# Editing a nanobody against a DUF5666 domain-containing protein

The starting design was a nanobody (VHH) seated on a patch, made mostly of loops, of a DUF5666 domain-containing protein from Bacilli.

Target sequence: MATVLGILGFASFAEAGNNFIKYDTTVGKFNGNGYSNTQTKVVDGQKAEMSHTSNGGYNVDVRTDFDITDGDGTTGPWARDVKAGDSRKLTNGHNAGNKVRLHFSNDITTRVDTQAKGSWASN

Starting nanobody: EVQLVESGGGLVQPGGSLRLSCAASGGDISIDPVGWFRQAPGKEREFVAAIDLKKGTIAYADSVKGRFTISADNSKNTAYLQMNSLKPEDTAVYYCAKVNPDKGLDWGQGTLVTVSS

Predicted complex (target, then binder):
């Protein structure tokens, strides 16, 4: 009995580590949007982290977002003008266990669709 | 509350010119970008042009590049679209839009441009 309790508690912690996953998504032109895959939030309100590799030579705005089917209905504030090579810590209010994604948006003067690439962790 | 009022639409012959105006209130076009979109009957609304005064950037849709010029008068909080060499395919309702702080768009009510003989 005690072994099962201890194993379940530690196994959950070990699997829920802060894992960076890659994103590679198309962001629409002219104030358009793009979205990463989802992660499950680990710690209430802990800042997410991202490392942005490219956005086709343009800057992009980024925030944490909820999954419309399985999220908490909240968004983080926009981190503006993220450029290739930037790392950002993203303020948010997401609760542990909820599905979180990144929401990318191009400037209205970005005249082409872009491919946003990098890695991120919801934490 | 942001309000956008378009004016300057009308009937014009092919090859002619029109100047559209978008007067903004409740928002500042020197801070947030402003642009023009259009919607022809039976088609989806499409991007035409945008100006970001803060960043100093301008963009045009390929279909209007070289014929249309977007500008802004910061003292009047007004954006303009100069449309030259107009073609029948430019016939549409033209909407002014301003990017709001949450990256959504605030829209005007539109002004009709008809290019026909």
């Amino acid at each position: 009995m005690a072994t099962v309790l201890g194993i379940l508690g530690f196994a959950s912690f070990a699997e829920a580590g802060n894992n960076f996953i890659k994103y590679d998504t198309t962001v629409g032109k002219f104030n358009g949007n793009g979205y990463s895959n989802t992660q499950t939030k680990v710690v209430d309100g802990q800042k997410a982290e991202m490392s942005h590799t490219s956005n086709g030579g343009y800057n992009v705005d980024v925030r944490t977002d909820f999954d419309i089917t399985d999220g908490d209905g909240t968004t983080g504030p926009w981190a503006r003008d993220v450029k290739a090579g930037d790392s950002r810590k993203l303020t948010n209010g997401h609760n542990a266990g909820n599905k979180v994604r990144l929401h990318f948006s191009n400037d209205i003067t970005t005249r082409v669709d872009t491919q946003a690439k990098g890695s991120w962790a919801s934490n | 509350e942001v309000q956008l009022v378009e004016s300057g639409g009308g009937l014009v012959q092919p090859g002619g010119s029109l100047r559209l105006s978008c007067a903004a209130s409740g928002g500042d076009i020197s801070i947030d970008p402003v642009g023009w979109f259009r919607q022809a009957p039976g088609k989806e609304r499409e991007f035409v042009a945008a100006i970001d005064l803060k960043k100093g950037t301008i963009a045009y849709a390929d279909s209007v590049k070289g014929r249309f010029t977007i500008s802004a008068d910061n003292s009047k909080n007004t954006a303009y679209l100069q449309m030259n060499s107009l073609k029948p395919e430019d016939t549409a309702v033209y909407y002014c839009a301003k990017v709001n702080p949450d990256k959504g768009l605030d829209w005007g009510q539109g002004t009709l441009v008809t290019v026909s003989s």

Nothing was measured: all structures and effects on binding were computed. Numbering runs sequentially along each chain and follows no antibody scheme.

The binder surrounded target Ile108 with Pro33 of CDR1, framework Phe37, Ala50 of CDR2 and Val99 of CDR3. Its framework also set Phe47 against target Phe30 and paired Asp62 with target Arg111. CDR2 lay along target Thr109 and reached Asp81 and Asp107, while CDR3 placed Lys103 among target Asp61, Trp78, Arg80 and Ser105.

Each round edited the parent sequence, meaning the best binder so far.

## Round 1: P33I and K103R

Pro33 had rested on target Ile108, while Lys103 formed a salt bridge with target Asp61 and hydrogen bonds to Asn31, Ser105 and the Asn106 backbone. The P33I, K103R variant was predicted to bind far worse and could not be placed reliably. Arginine preserved the charge, so shape at either position may have mattered.

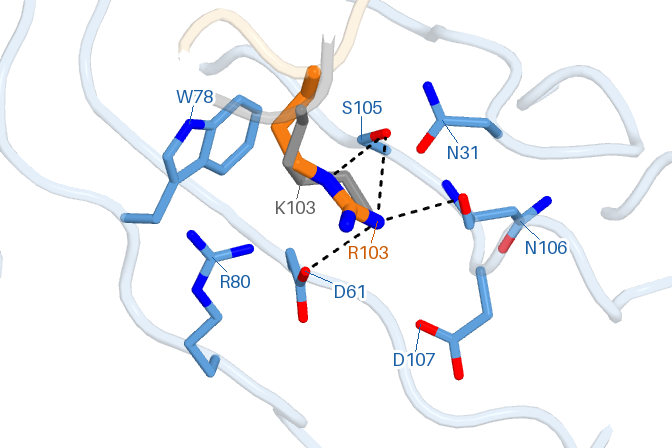
K103R near target Asp61, Trp78, Arg80 and Ser105, with the old side chain gray, the new one orange and target residues blue. These views use one predicted model apiece and draw its polar contacts as dashes; the text counts only contacts that most of the models share.

## Round 2: A59L and D102E

Consider A59L and D102E, which enlarged a CDR2 alanine touching target Thr109 and a CDR3 aspartate paired with target Arg63. Predicted affinity fell sharply, leaving no dependable pose. Either longer side chain may have lacked room.

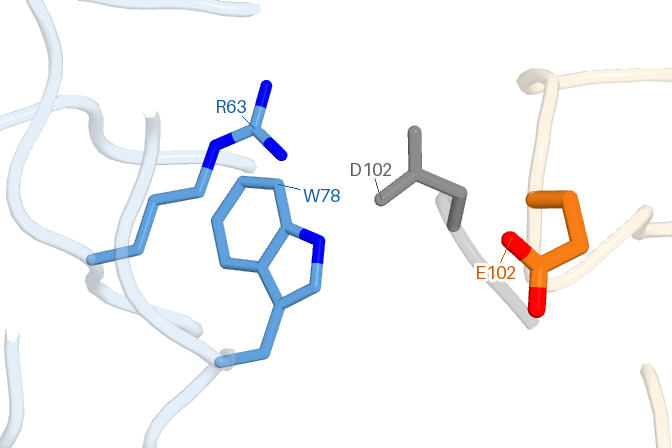
D102E overlaid on the parent's pose, with target Arg63 and Trp78.

## Round 3: K55A

Lys55 in CDR2 had formed salt bridges with target Asp81 and Asp107. With K55A, modelled binding suffered. Alanine made no lasting contact, suggesting that this acidic patch favored a long, positively charged partner.

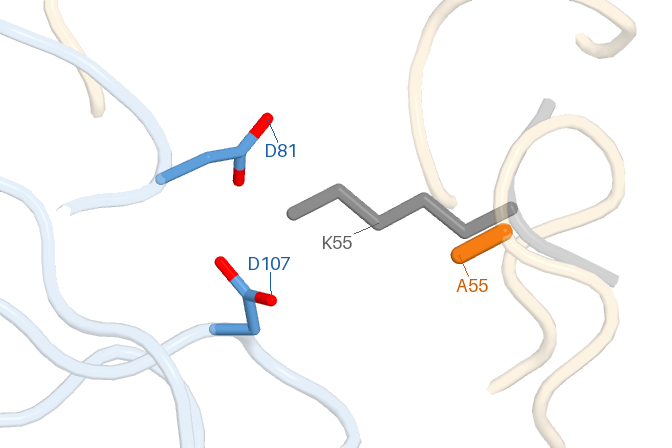
K55A beside target Asp81 and Asp107.

## Round 4: K55I and D102F

Hydrophobic residues replaced Lys55, the partner of target Asp81 and Asp107, and Asp102, the partner of target Arg63. This variant was expected to bind much less well. Its placement was uncertain, but neither replacement could form a salt bridge, which probably contributed.

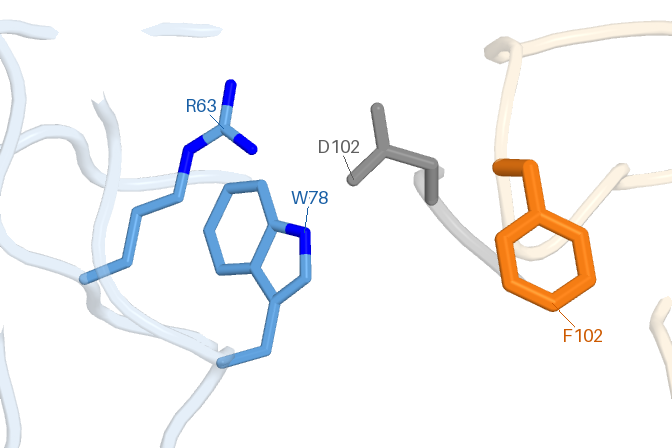
D102F superimposed on the parent's pose, with target Arg63 and Trp78.

## Round 5: A50T and I51G

In CDR2, Ala50 had packed against target Ile108, and Ile51 had grazed target Thr109. With A50T and I51G, computed affinity was greatly lowered, and no convincing pose emerged. Threonine may have crowded target Ile108, or glycine may have loosened the binder's strand.

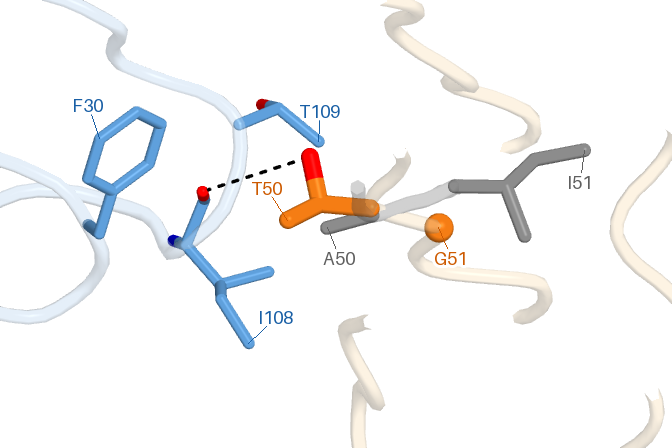
A50T and I51G near target Phe30, Ile108 and Thr109.

## Round 6: A50N

A50N alone replaced the methyl group facing target Ile108 with a larger, polar side chain. Predicted binding suffered badly. The new contacts were unresolved, but a tight hydrophobic space would explain this result and fit the threonine variant too.

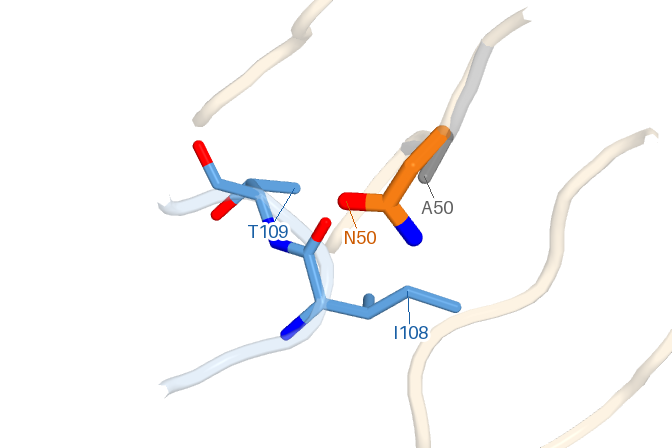
A50N overlaid on the parent's pose, with target Ile108 and Thr109.

## Round 7: T57I and K103S

Thr57 in CDR2 had packed against and hydrogen-bonded to target Thr109, while Lys103 reached target Asp61. The T57I, K103S variant was modelled as binding far worse, with no trustworthy placement. Losing either the threonine hydroxyl or the lysine's reach and charge could have been responsible.

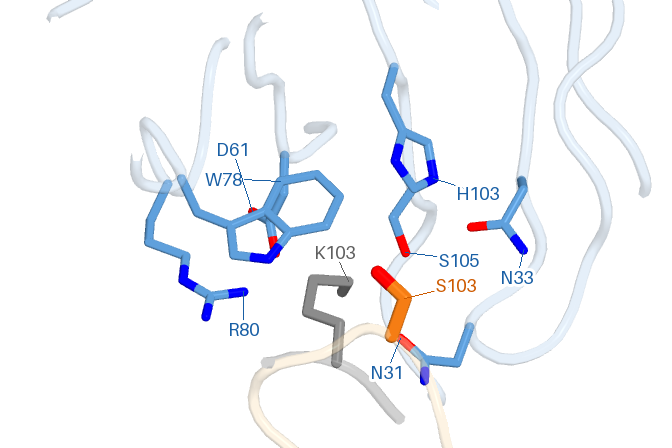
K103S among target Asp61, Trp78, Arg80 and Ser105.

## Round 8: I58A

Consider I58A, which shortened a CDR2 residue that only brushed target Thr109. Relative to the parent sequence, predicted affinity was lowered. Alanine kept that faint contact, but binder Thr57 lost its packing against target Thr109, so Ile58 probably helped position its neighbor.

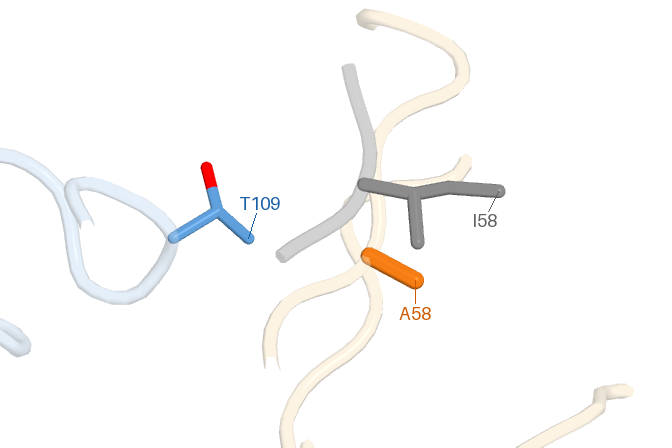
I58A beside target Thr109.

## Round 9: A59V and K103E

A59V added bulk against target Thr109, and K103E reversed the charge facing target Asp61. Computed binding deteriorated greatly, and the pose became uncertain. Repulsion from that aspartate was plausible, though inseparable from any crowding by valine.

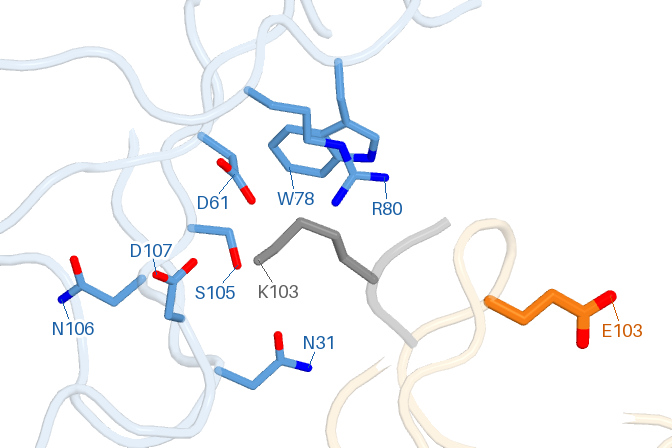
K103E superimposed on the parent's pose, with target Asp61, Trp78 and Arg80.

## Round 10: D52E

Asp52 in CDR2 had made only glancing contact with target Thr109. The D52E variant was predicted to bind far worse. Glutamate's extra methylene brought its negative charge close to target Asp107, so the added length probably caused repulsion.

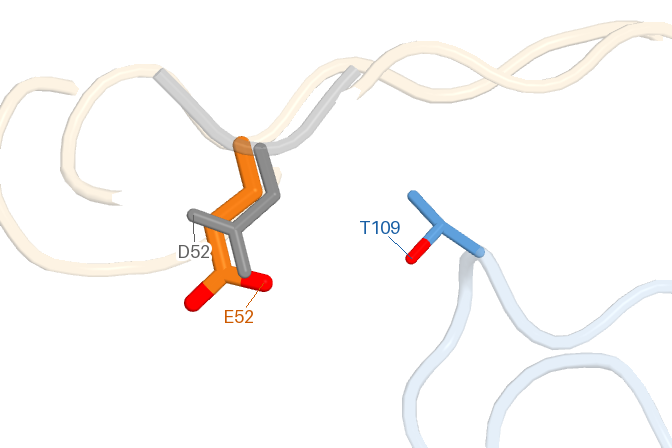
D52E beside target Thr109.

## Round 11: I51T and D52F

I51T and D52F changed adjacent residues that had scarcely met target Thr109. Expected affinity dropped steeply, without a reliable model of the complex. Phenylalanine may have been too large at position 52, or threonine may have supported CDR2 less well than isoleucine.

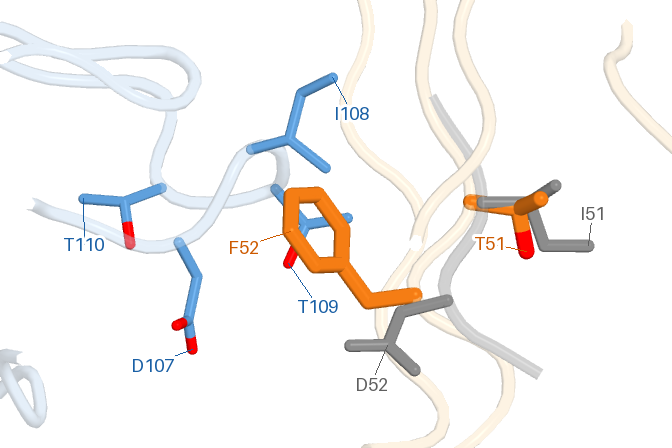
I51T and D52F overlaid on the parent's pose, with target Asp107 through Thr110.

## Round 12: A50M and K55A

A50M lengthened the side chain against target Ile108, while K55A removed the charge facing target Asp81 and Asp107. Modelled binding suffered severely, and no clear pose remained. K55A alone had cost less, suggesting that even a hydrophobic residue could be too big at position 50.

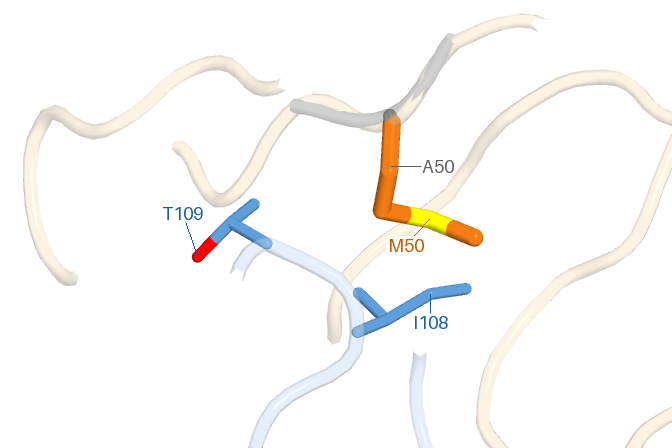
A50M superimposed on the parent's pose, with target Ile108 and Thr109.

## Round 13: P101K

Pro101 in CDR3 had hydrogen-bonded through its backbone to target Arg80. The P101K variant was predicted to bind better and became the parent sequence. Lysine kept that bond, while binder Asp102 lost its salt bridge to target Arg63 and was left with a backbone hydrogen bond to target Trp78. These contacts did not explain the gain; removing proline's constraint may have let the loop settle.

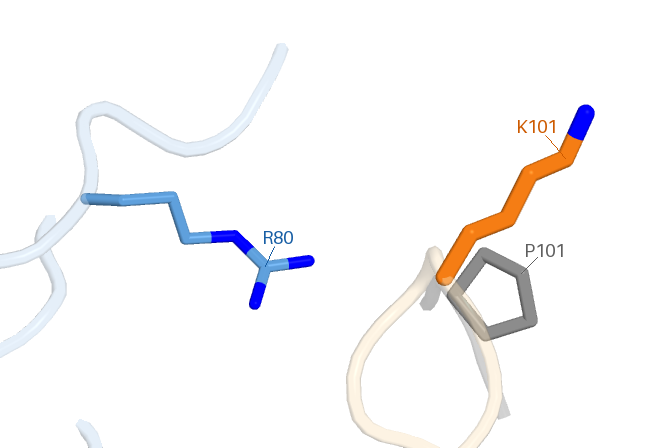
P101K beside target Arg80.

## Round 14: K55H and V99L

Consider K55H, opposite target Asp81 and Asp107, together with V99L, against target Ile108. Computed affinity was much lower, and the binder's position was doubtful. The shorter, mostly neutral histidine may have lost the salt bridges, or leucine may have fitted poorly.

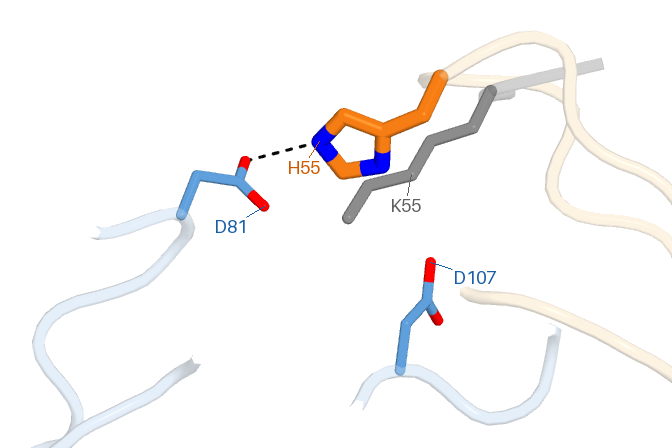
K55H near target Asp81 and Asp107.

## Round 15: K55N and D102G

Lys55 had paired with target Asp81 and Asp107, and the Asp102 backbone had bonded to target Trp78. With K55N and D102G, predicted binding weakened greatly, leaving the contacts undetermined. Lost attraction in CDR2 and a floppier CDR3 were both possible causes.

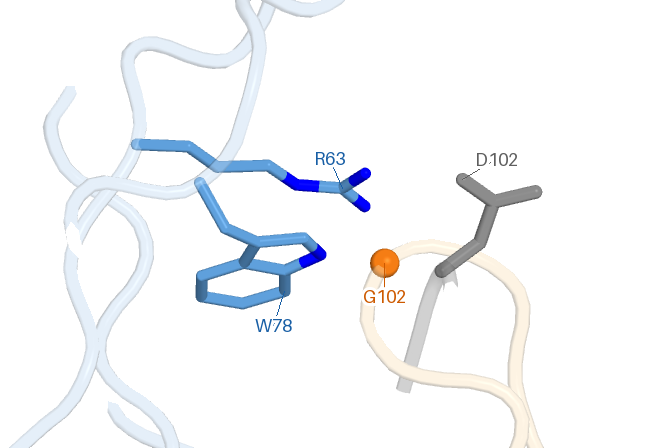
D102G overlaid on the parent's pose, with target Arg63 and Trp78.

## Round 16: I51R and D52E

Ile51 and Asp52 had both lightly touched target Thr109. The I51R, D52E variant was expected to bind far worse and had no credible pose. D52E had already been very costly alone, so arginine's share could not be judged.

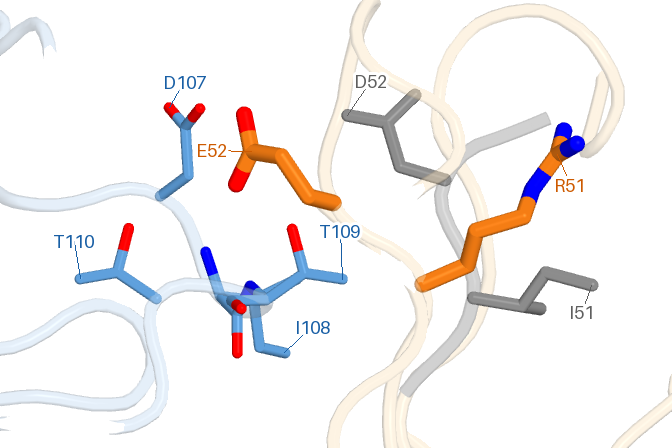
I51R and D52E superimposed on the parent's pose, with target Asp107 through Thr110.

## Round 17: G104K and L105Y

In CDR3, Gly104 had made no persistent contact, and Leu105 had skimmed target Asn31 and Ile108. With G104K and L105Y, predicted affinity was raised, and both edits joined P101K in the parent sequence.

Tyr105 packed against both target residues and hydrogen-bonded to Asn31, while Lys104 found no steady partner. Binder Phe47 also gained packing against target Ile108, and Lys103 added a hydrogen bond to target Asn31. Tyrosine's ring and hydroxyl plausibly suited this partly hydrophobic, partly polar surface, although neither edit was tested alone.

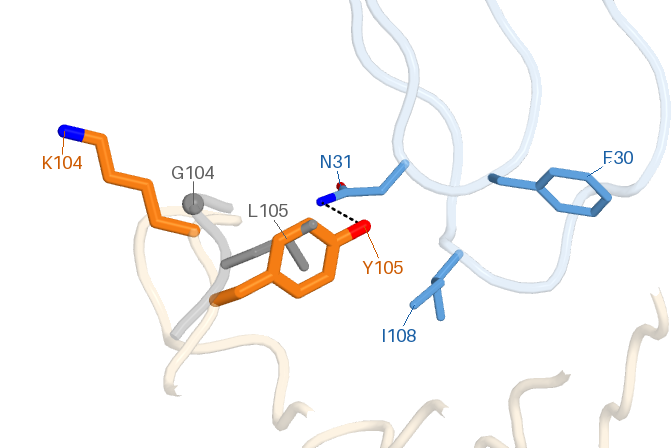
G104K and L105Y near target Phe30, Asn31 and Ile108.

## Round 18: D102G

D102G alone removed the side chain from a residue whose backbone bonded to target Trp78. Modelled binding suffered heavily, with no well-defined pose. Glycine could in principle have kept that bond, so aspartate may have mattered for the loop's shape or charge.

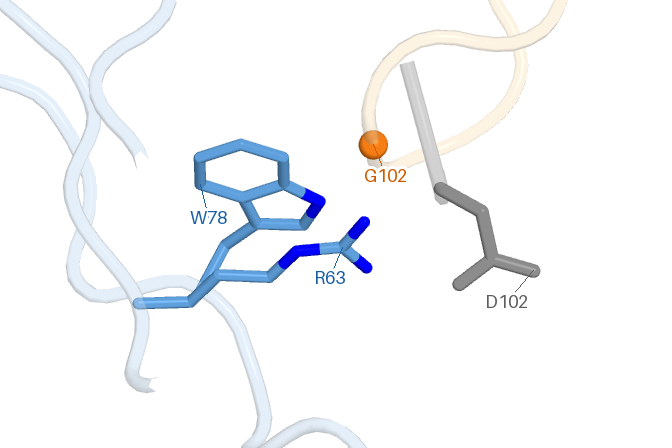
D102G near target Arg63 and Trp78.

## Round 19: K55A

Lys55 still bridged target Asp81 and Asp107 in the updated parent sequence. The K55A variant was again predicted to bind worse. Alanine held no stable contact, suggesting that the salt bridges remained useful after the CDR3 edits.

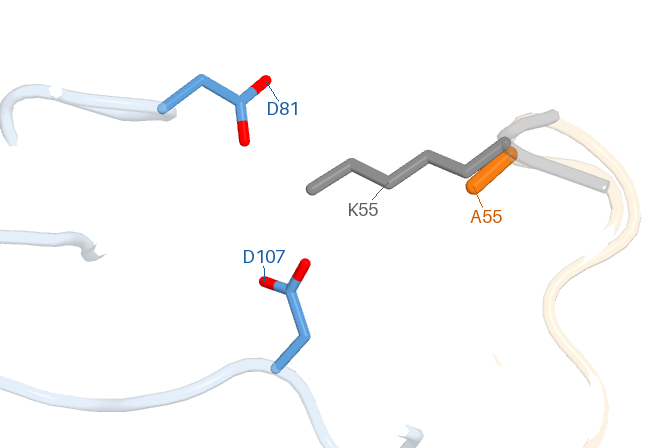
K55A with target Asp81 and Asp107.

## What this target wants from a binder

The best design was that of round 17, carrying P101K, G104K and L105Y. It was predicted to bind far better than the start, with a confidently modelled interface.

Final nanobody: EVQLVESGGGLVQPGGSLRLSCAASGGDISIDPVGWFRQAPGKEREFVAAIDLKKGTIAYADSVKGRFTISADNSKNTAYLQMNSLKPEDTAVYYCAKVNKDKKYDWGQGTLVTVSS

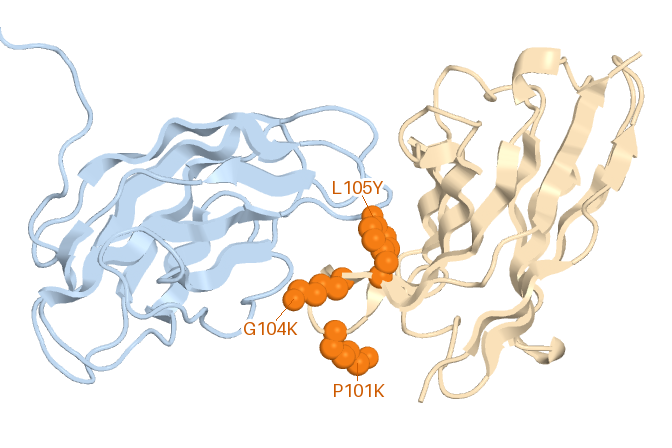
The final complex, with the target pale blue, the binder pale orange and the side chains changed by P101K, G104K and L105Y as orange spheres.

The predictions favored a close hydrophobic fit around target Ile108, supplied by binder Pro33, Phe37, Phe47, Val99, Tyr105 and a small Ala50. They also favored a positive Lys55 facing target Asp81 and Asp107, and a bulky Ile58 apparently supporting Thr57 against target Thr109.

In CDR3, they preferred lysine to proline at 101, aspartate at 102, and Lys104 together with Tyr105. Lys103 appeared to anchor the loop at target Asp61, although it, like Pro33, Thr57, Ala59 and Val99, was only edited alongside another residue.

The changes to avoid, according to the predictions, were enlarging binder positions 50 or 52, removing the charge at 55, trimming 58 to alanine and placing glycine at 102. Even residues that hardly contacted the target could be costly to change.